Scientist: How does a binder cover a greasy, largely helical patch while also satisfying the charged and polar groups around it? That is the problem at this site on a bacterial RTX toxin-activating lysine-acyltransferase.

The target is: MTHKNNGDTGASPFTHDAPEGAVRSVSQVFGEVVWLMSQSPLHKNFFIADLEWMIMVPVMLKQFRMFYDQDKPIGCAFWGTVSDEVEERLKSGNAKLKPQDWKSGDNLWCIEVIAPFGGHEAMLQDLKENVFAEREISYLWNEDGKGVVKSV

The starting minibinder, our first template, is: DEELKEIFKKQLKKLLGLTDEEVDEVFENIPEEELREVFSAFIKVASGADPEDAEELFALFMILLVYDVDEEFGMEVLARWWKEREEREKQ

The predicted pose of the binder on its target:
């Protein structure tokens, strides 16, 4: 979410968590997400410790959505329902969450979108429409090196 | 494969401290194909990592494997892992 990207705003190149008939274990999802991070200039330099708070926790809580083009993972998004205290930290630009923060309250935030091939806006819209019944979703995005709070 | 299964069993005990009984219960319920998929996924992401980073990454994959079998136990193992790692980082 920290990359300023004017990605394609046309029709979504994807629609679901996985191809029909495909079953993904939590370990397989984790591996696919780490692979996506390796393809992303914004994420390829993260430390292993960052995988735990950013990826592993939301995957285990099932607070994630994978996006595919046929059988290839092309993106993923992670969300939390956070307390007012956690929300204030996010608004200040601190997106690092403790494990208990991910489900600490009622404020809906998309914490990270990993979209190395573009499409992060379509992925956020997919979350709003297909996971959260048109609920407003807050998120941070990078504007010239500065985190800006936005919503969809 | 039985050889892959034995590797995973040894690593679960070594890295996560599971007992023989806990390991046997985990592996009683895992499809062989899932073991292959987990190992393949690990190899893809661990390529090029130094040995210490690769070992830590493998521990994470093993915690998730336990979680796939038994969510409550997986969360317990993960909680132990987090506390041990935080204590090391404070030193």
């Amino acid at each position: 979410m920290t990359h300023k990207n004017n990605g394609d705003t046309g029709a979504s190149p994807f629609t679901h968590d996985a191809p029909e008939g495909a079953v993904r274990s939590v370990s397989q999802v984790f591996g696919e997400v780490v692979w996506l991070m390796s393809q992303s200039p914004l994420h390829k330099n993260f430390f292993i410790a960052d995988l735990e708070w950013m990826i592993m926790v939301p995957v285990m809580l099932k607070q994630f959505r994978m996006f595919y083009d046929q059988d290839k993972p092309i993106g993923c998004a992670f969300w939390g329902t956070v307390s007012d205290e956690v929300e204030e930290r996010l608004k200040s630009g601190n997106a690092k969450l403790k494990p208990q923060d991910w489900k600490s309250g009622d404020n809906l935030w998309c914490i990270e979108v990993i979209a190395p091939f573009g499409g992060h806006e379509a992925m956020l819209q997919d979350l709003k429409e297909n996971v959260f019944a048109e609920r407003e979703i807050s998120y941070l995005w990078n504007e010239d090196g500065k985190g800006v709070v936005k919503s969809v | 494969d039985e050889e892959l299964k034995e590797i995973f069993k040894k690593q679960l005990k070594k890295l996560l401290g599971l007992t023989d009984e806990e390991v046997d219960e985990v592996f009683e319920n895992i499809p062989e194909e899932e073991l292959r998929e987990v190992f393949s996924a690990f190899i893809k992401v661990a390529s090029g990592a130094d040995p210490e980073d690769a070992e830590e990454l493998f521990a994470l994959f093993m915690i998730l494997l336990v979680y796939d079998v038994d969510e409550e136990f997986g969360m317990e193992v993960l909680a132990r892992w987090w506390k041990e790692r935080e204590e090391r980082e404070k030193q």

Colleague: We can judge each swap against the template, meaning the best design so far. All structures and effects here come from comparing computed models of the interface, not from measurement.

Scientist: What does E37Y/V38H do in the binder's third helix?

Colleague: It is predicted to be deleterious. In the template, Glu37 grazes target Gln28 and Val38 rests against target Ser27. The new side chains cannot be placed reliably, so the contacts offer no explanation.

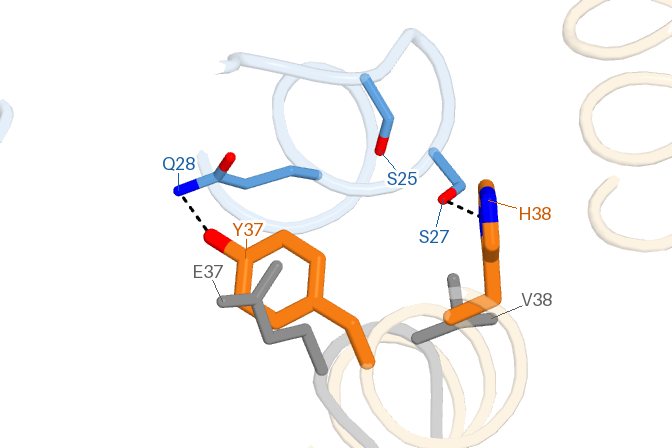
E37Y/V38H is shown near target Ser25, Ser27 and Gln28, with old side chains gray, new ones orange and target residues blue. Only one of the repeated predictions is pictured each time, with dashes for its possible hydrogen bonds; the discussion ignores those that don't recur across predictions.

Scientist: And I63Y/R85N, in helices 4 and 5?

Colleague: Predicted affinity decreases. Ile63 originally touches target Met56, and Arg85 forms a salt bridge with target Glu52. Losing that charge pair may hurt, but the swaps come together and neither new residue has a dependable modelled position.

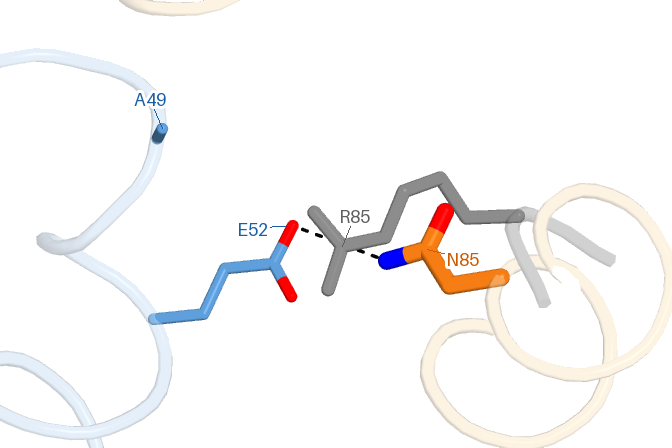
R85N is shown with target Ala49 and Glu52.

Scientist: What about E56H/L78F, in the same helices?

Colleague: This design is predicted to bind far more tightly and becomes the template. Binder Glu56 sits near the like charge of target Glu52, whereas His56 hydrogen-bonds to it, keeps contact with Ile48 and adds Ala49. Binder Leu78 meets only target Met60, while Phe78 also covers Glu52, Met56 and Val57. Relieved repulsion and fuller packing are both plausible causes, and their shares cannot be separated.

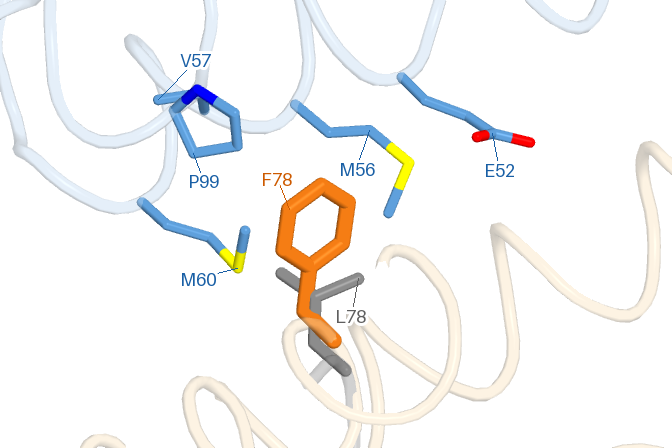
L78F is shown with target Glu52, Met56, Val57, Met60 and Pro99.

Scientist: How does A49L fare, in a binder loop?

Colleague: It is predicted to be beneficial and is carried into the template. Binder Ala49 has no lasting contact, while leucine brushes target Ile48. Elsewhere, binder Leu57 gains target Phe30, and Leu65 recovers a backbone hydrogen bond to target Ser27 that the previous design lacks. The benefit may therefore be partly indirect.

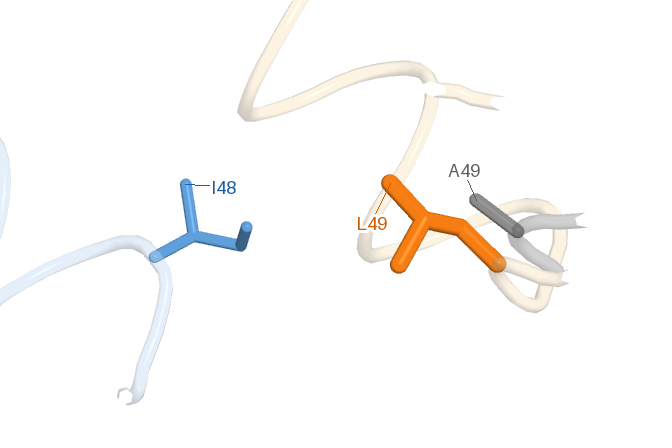
A49L is shown with target Ile48.

Scientist: And A79L, in helix 5?

Colleague: That gives a poorer predicted binder. Leucine just reaches target Pro99, where alanine makes no steady contact. Binder Met75 gains target Met60 while Val38 loses target Ser27, but these shifts do not clearly explain the decline.

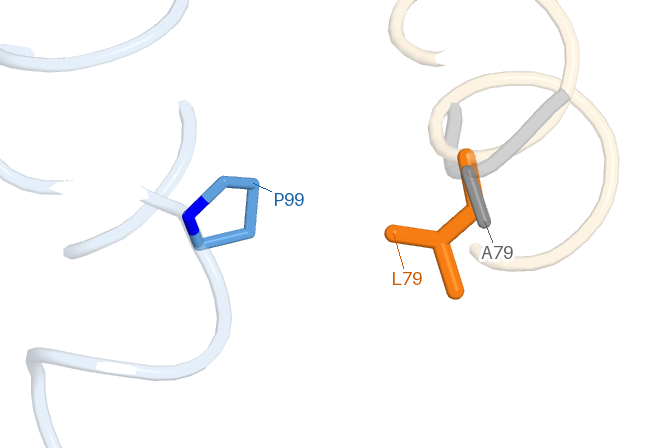
A79L is shown with target Pro99.

Scientist: What happens with E34D, in helix 3?

Colleague: It is predicted to be neutral, so the template stays. Glu34 only skims target Ser25, and the shorter aspartate has no steady partner. The hydrogen bond from binder Tyr67 to target Lys62 also disappears without evident cost.

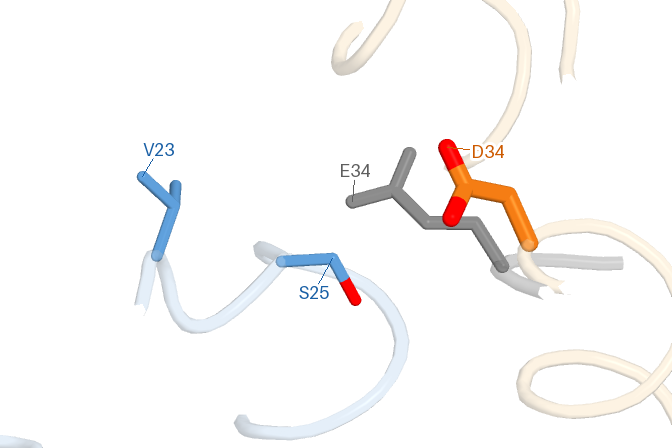
E34D is shown with target Val23 and Ser25.

Scientist: What about W81Y, in helix 5?

Colleague: Predicted affinity decreases sharply. Trp81 lies against target Glu52 and hydrogen-bonds to it, while tyrosine hardly reaches it. Binder Tyr67 and Asp68 also lose hydrogen bonds. The indole probably combines a broad surface and a well-placed donor in a way that tyrosine cannot.

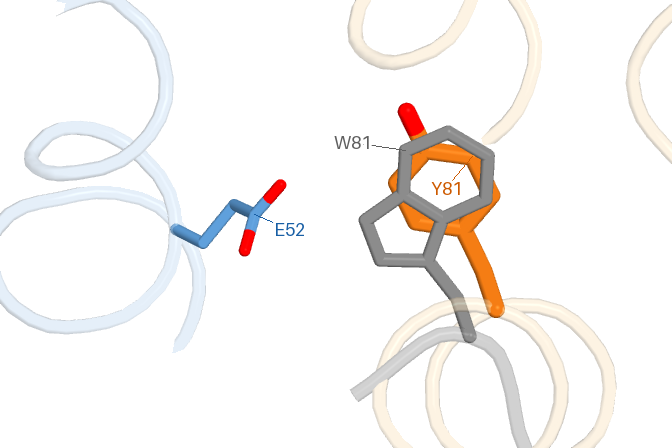
W81Y is shown with target Glu52.

Scientist: And V38N/D53L, in helices 3 and 4?

Colleague: The design is predicted to bind much more weakly. Asn38 replaces valine's packing against target Ser27 with a hydrogen bond and meets Gln28, while Leu53 touches target Ile48 as aspartate does. Among other shifts, binder His56 loses target Ala49 and Phe61 loses target Gly31. Neither swap can be singled out, but a new hydrogen bond clearly guarantees nothing.

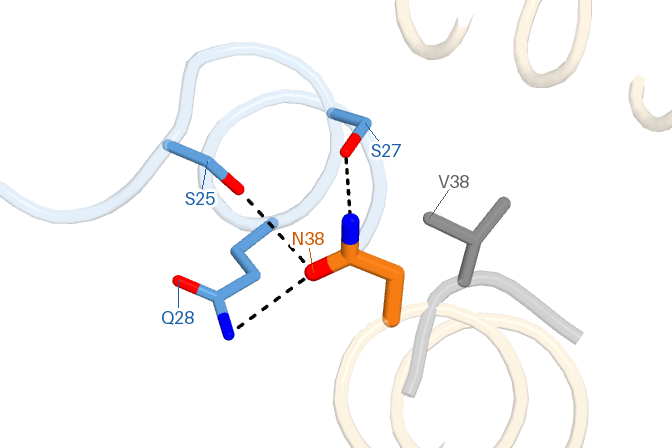
V38N is shown with target Ser25, Ser27 and Gln28.

Scientist: What does Y67R do in helix 4?

Colleague: It is predicted to be strongly deleterious. Arginine keeps tyrosine's contact with target Met60 and the hydrogen bond to its backbone. However, it gives up target Val26 and puts a positive charge beside Lys62, whose salt bridge to binder Glu71 disappears. Repulsion and lost packing probably both contribute.

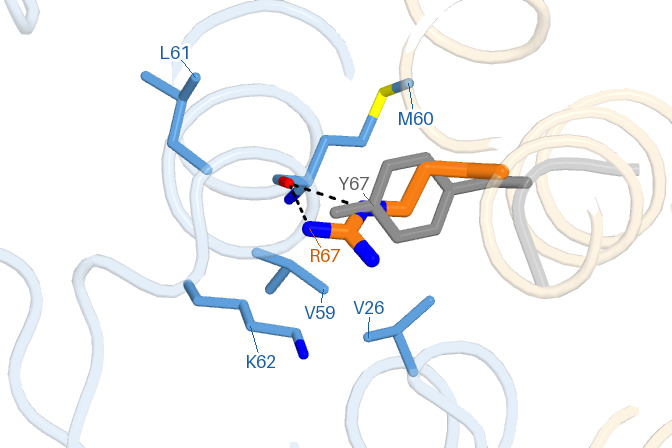
Y67R is shown with target Val26, Val59, Met60, Leu61 and Lys62.

Scientist: How about L12Q/E34D, in helices 1 and 3?

Colleague: Predicted affinity is about unchanged, and neither swap is kept. Binder position 12 has no steady target contact either way, and position 34 trades a glancing touch on target Ser25 for one on Gln28. Both seem peripheral.

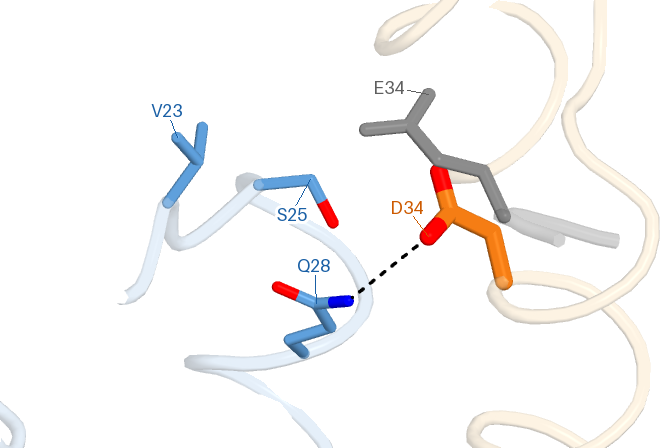
E34D is shown with target Val23, Ser25 and Gln28.

Scientist: And L57M, in helix 4?

Colleague: This swap is predicted to be neutral, so leucine stays. Methionine preserves the contact with target Phe30 and extends to Leu51, with small gains and losses elsewhere. One hydrophobic side chain apparently stands in for the other.

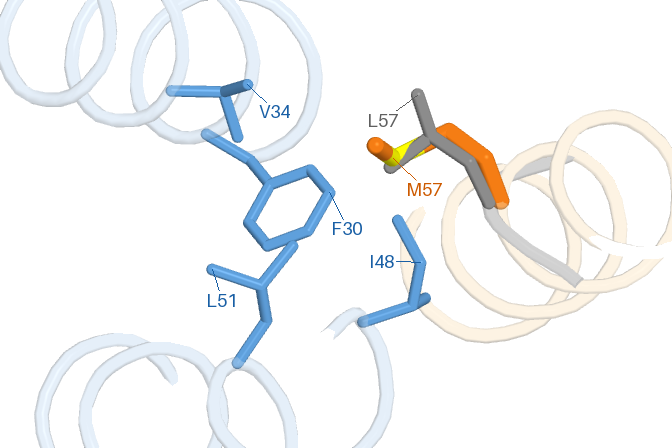
L57M is shown with target Phe30, Val34, Ile48 and Leu51.

Scientist: What about L60F, one turn along?

Colleague: It is a far poorer predicted binder. Leu60 nestles among target Phe30, Leu51, Glu52 and Met56. Phenylalanine keeps these and adds Ile48, but target Glu52 loses its hydrogen bond from binder His56 and its packing with Trp81. The ring may crowd a space that leucine already fills.

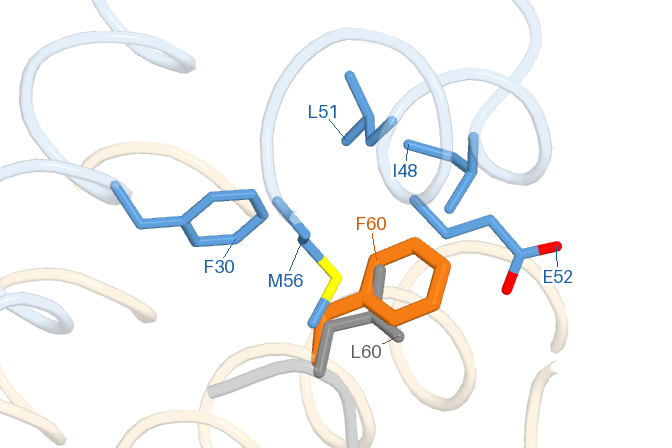
L60F is shown with target Phe30, Ile48, Leu51, Glu52 and Met56.

Scientist: How does W82H fare, in helix 5?

Colleague: The design is predicted to bind more weakly. Trp82 spans target Glu52, Trp53 and Pro99. The smaller histidine keeps only Glu52, gaining a hydrogen bond to it as binder Trp81 loses its own. The lost coverage probably matters.

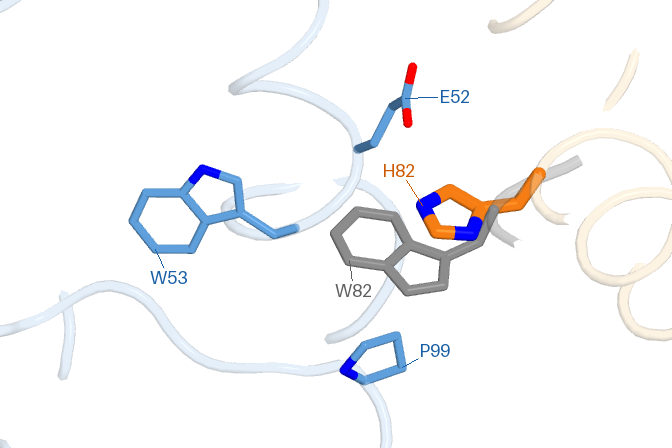
W82H is shown with target Glu52, Trp53 and Pro99.

Scientist: And V38A, in helix 3?

Colleague: It is a comparable predicted binder, and the template keeps valine. Alanine makes only faint contact with target Ser27, which suggests that valine's closer packing there contributes little.

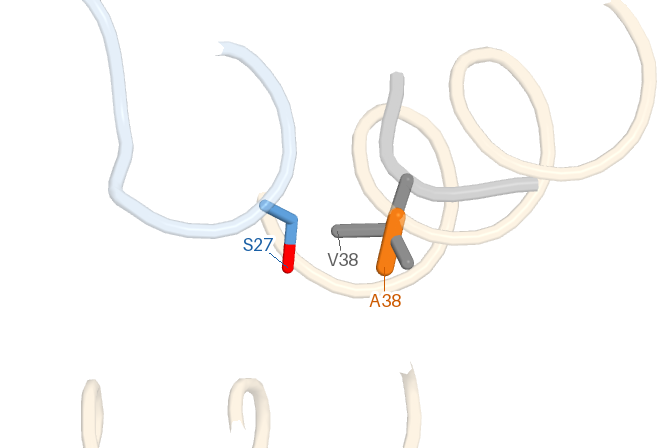
V38A is shown with target Ser27.

Scientist: What does L57R do in helix 4?

Colleague: Predicted affinity decreases greatly. Arginine leaves leucine's partner, target Phe30, and lies against Val34 and Ile48, while binder Asp68 loses its hydrogen bond to target Ser27. Since methionine is tolerated here, the likely trouble is a charge among nonpolar neighbours.

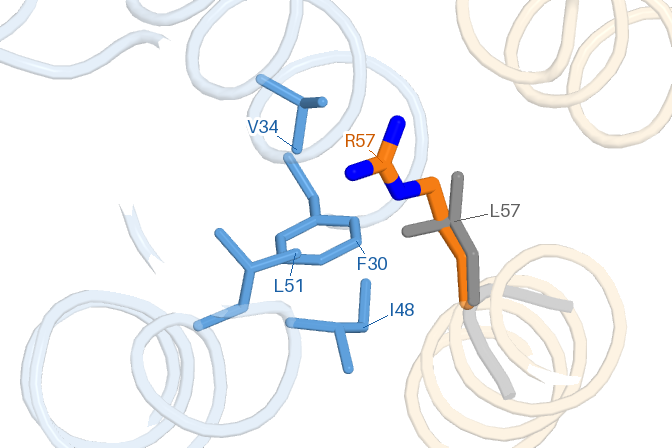
L57R is shown with target Phe30, Val34, Ile48 and Leu51.

Scientist: What about L65R, in the same helix?

Colleague: It is predicted to be highly deleterious. Leu65's backbone hydrogen bond to target Ser27 gives way to a slight touch, and binder Val38, Tyr67 and Phe78 lose contacts too. Neutral designs also lose that bond, so it is an insufficient explanation. Arginine may disturb the binder's own packing.

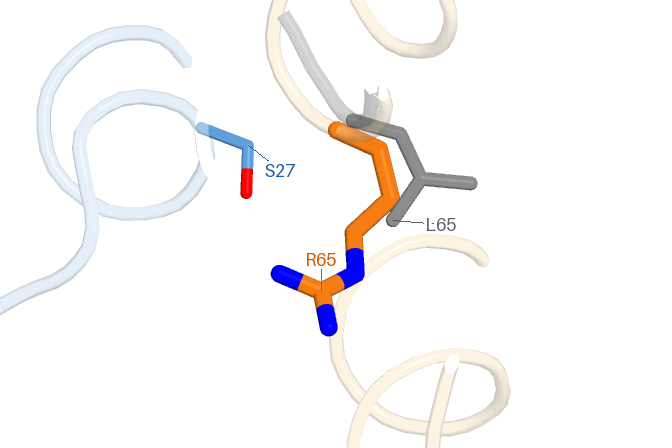
L65R is shown with target Ser27.

Scientist: And E71W, in helix 5?

Colleague: This design is predicted to bind far more weakly. Glu71 forms a salt bridge with target Lys62, whereas tryptophan finds no steady partner. Bulk apparently cannot replace the complementary charge.

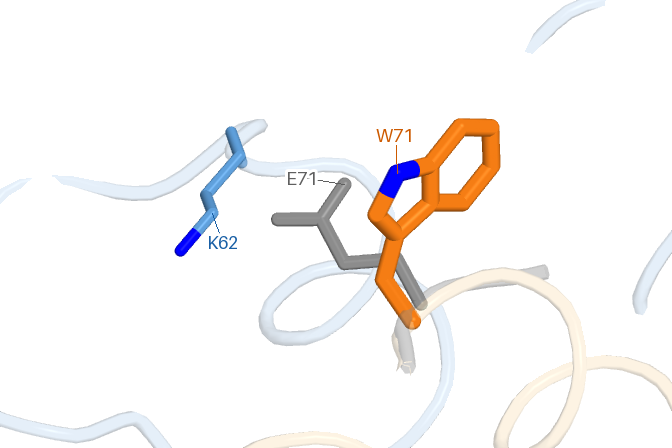
E71W is shown with target Lys62.

Scientist: Which design is best overall?

Colleague: The template carrying A49L/E56H/L78F, a far better predicted binder than the start, with a confidently modelled interface.

Its sequence is: DEELKEIFKKQLKKLLGLTDEEVDEVFENIPEEELREVFSAFIKVASGLDPEDAEHLFALFMILLVYDVDEEFGMEVFARWWKEREEREKQ

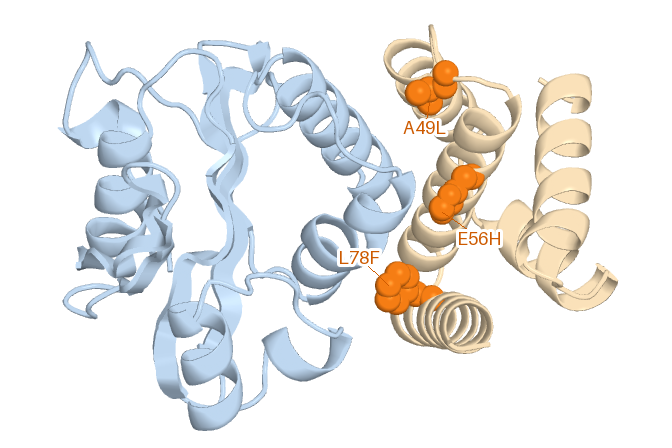
The whole final complex is shown with the target pale blue, the binder pale orange and the A49L/E56H/L78F side chains as orange spheres.

Scientist: So what does this target want from a binder?

Colleague: The predictions favor a hydrophobic face on helix 4, with binder Leu57, Leu60, Phe61, Ile63 and Leu64 covering the patch around target Val26, Phe30, Met56 and Met60. Position 57 accepts leucine or methionine, position 60 prefers leucine to phenylalanine, and leucine helps at loop position 49.

Around target Glu52, they favor binder His56 and Phe78, assessed only together, and tryptophans at 81 and 82, with Arg85 supplying a countercharge. Near target Lys62, they favor binder Tyr67 and an acidic Glu71, while Asp68 hydrogen-bonds to target Ser27 and the Val26 backbone.

Binder positions 12 and 34 tolerate the swaps tried, and 38 tolerates alanine. The predictions argue against arginine at 57, 65 or 67, smaller rings at 81 or 82, extra bulk at 60, and giving up the salt bridge at 71.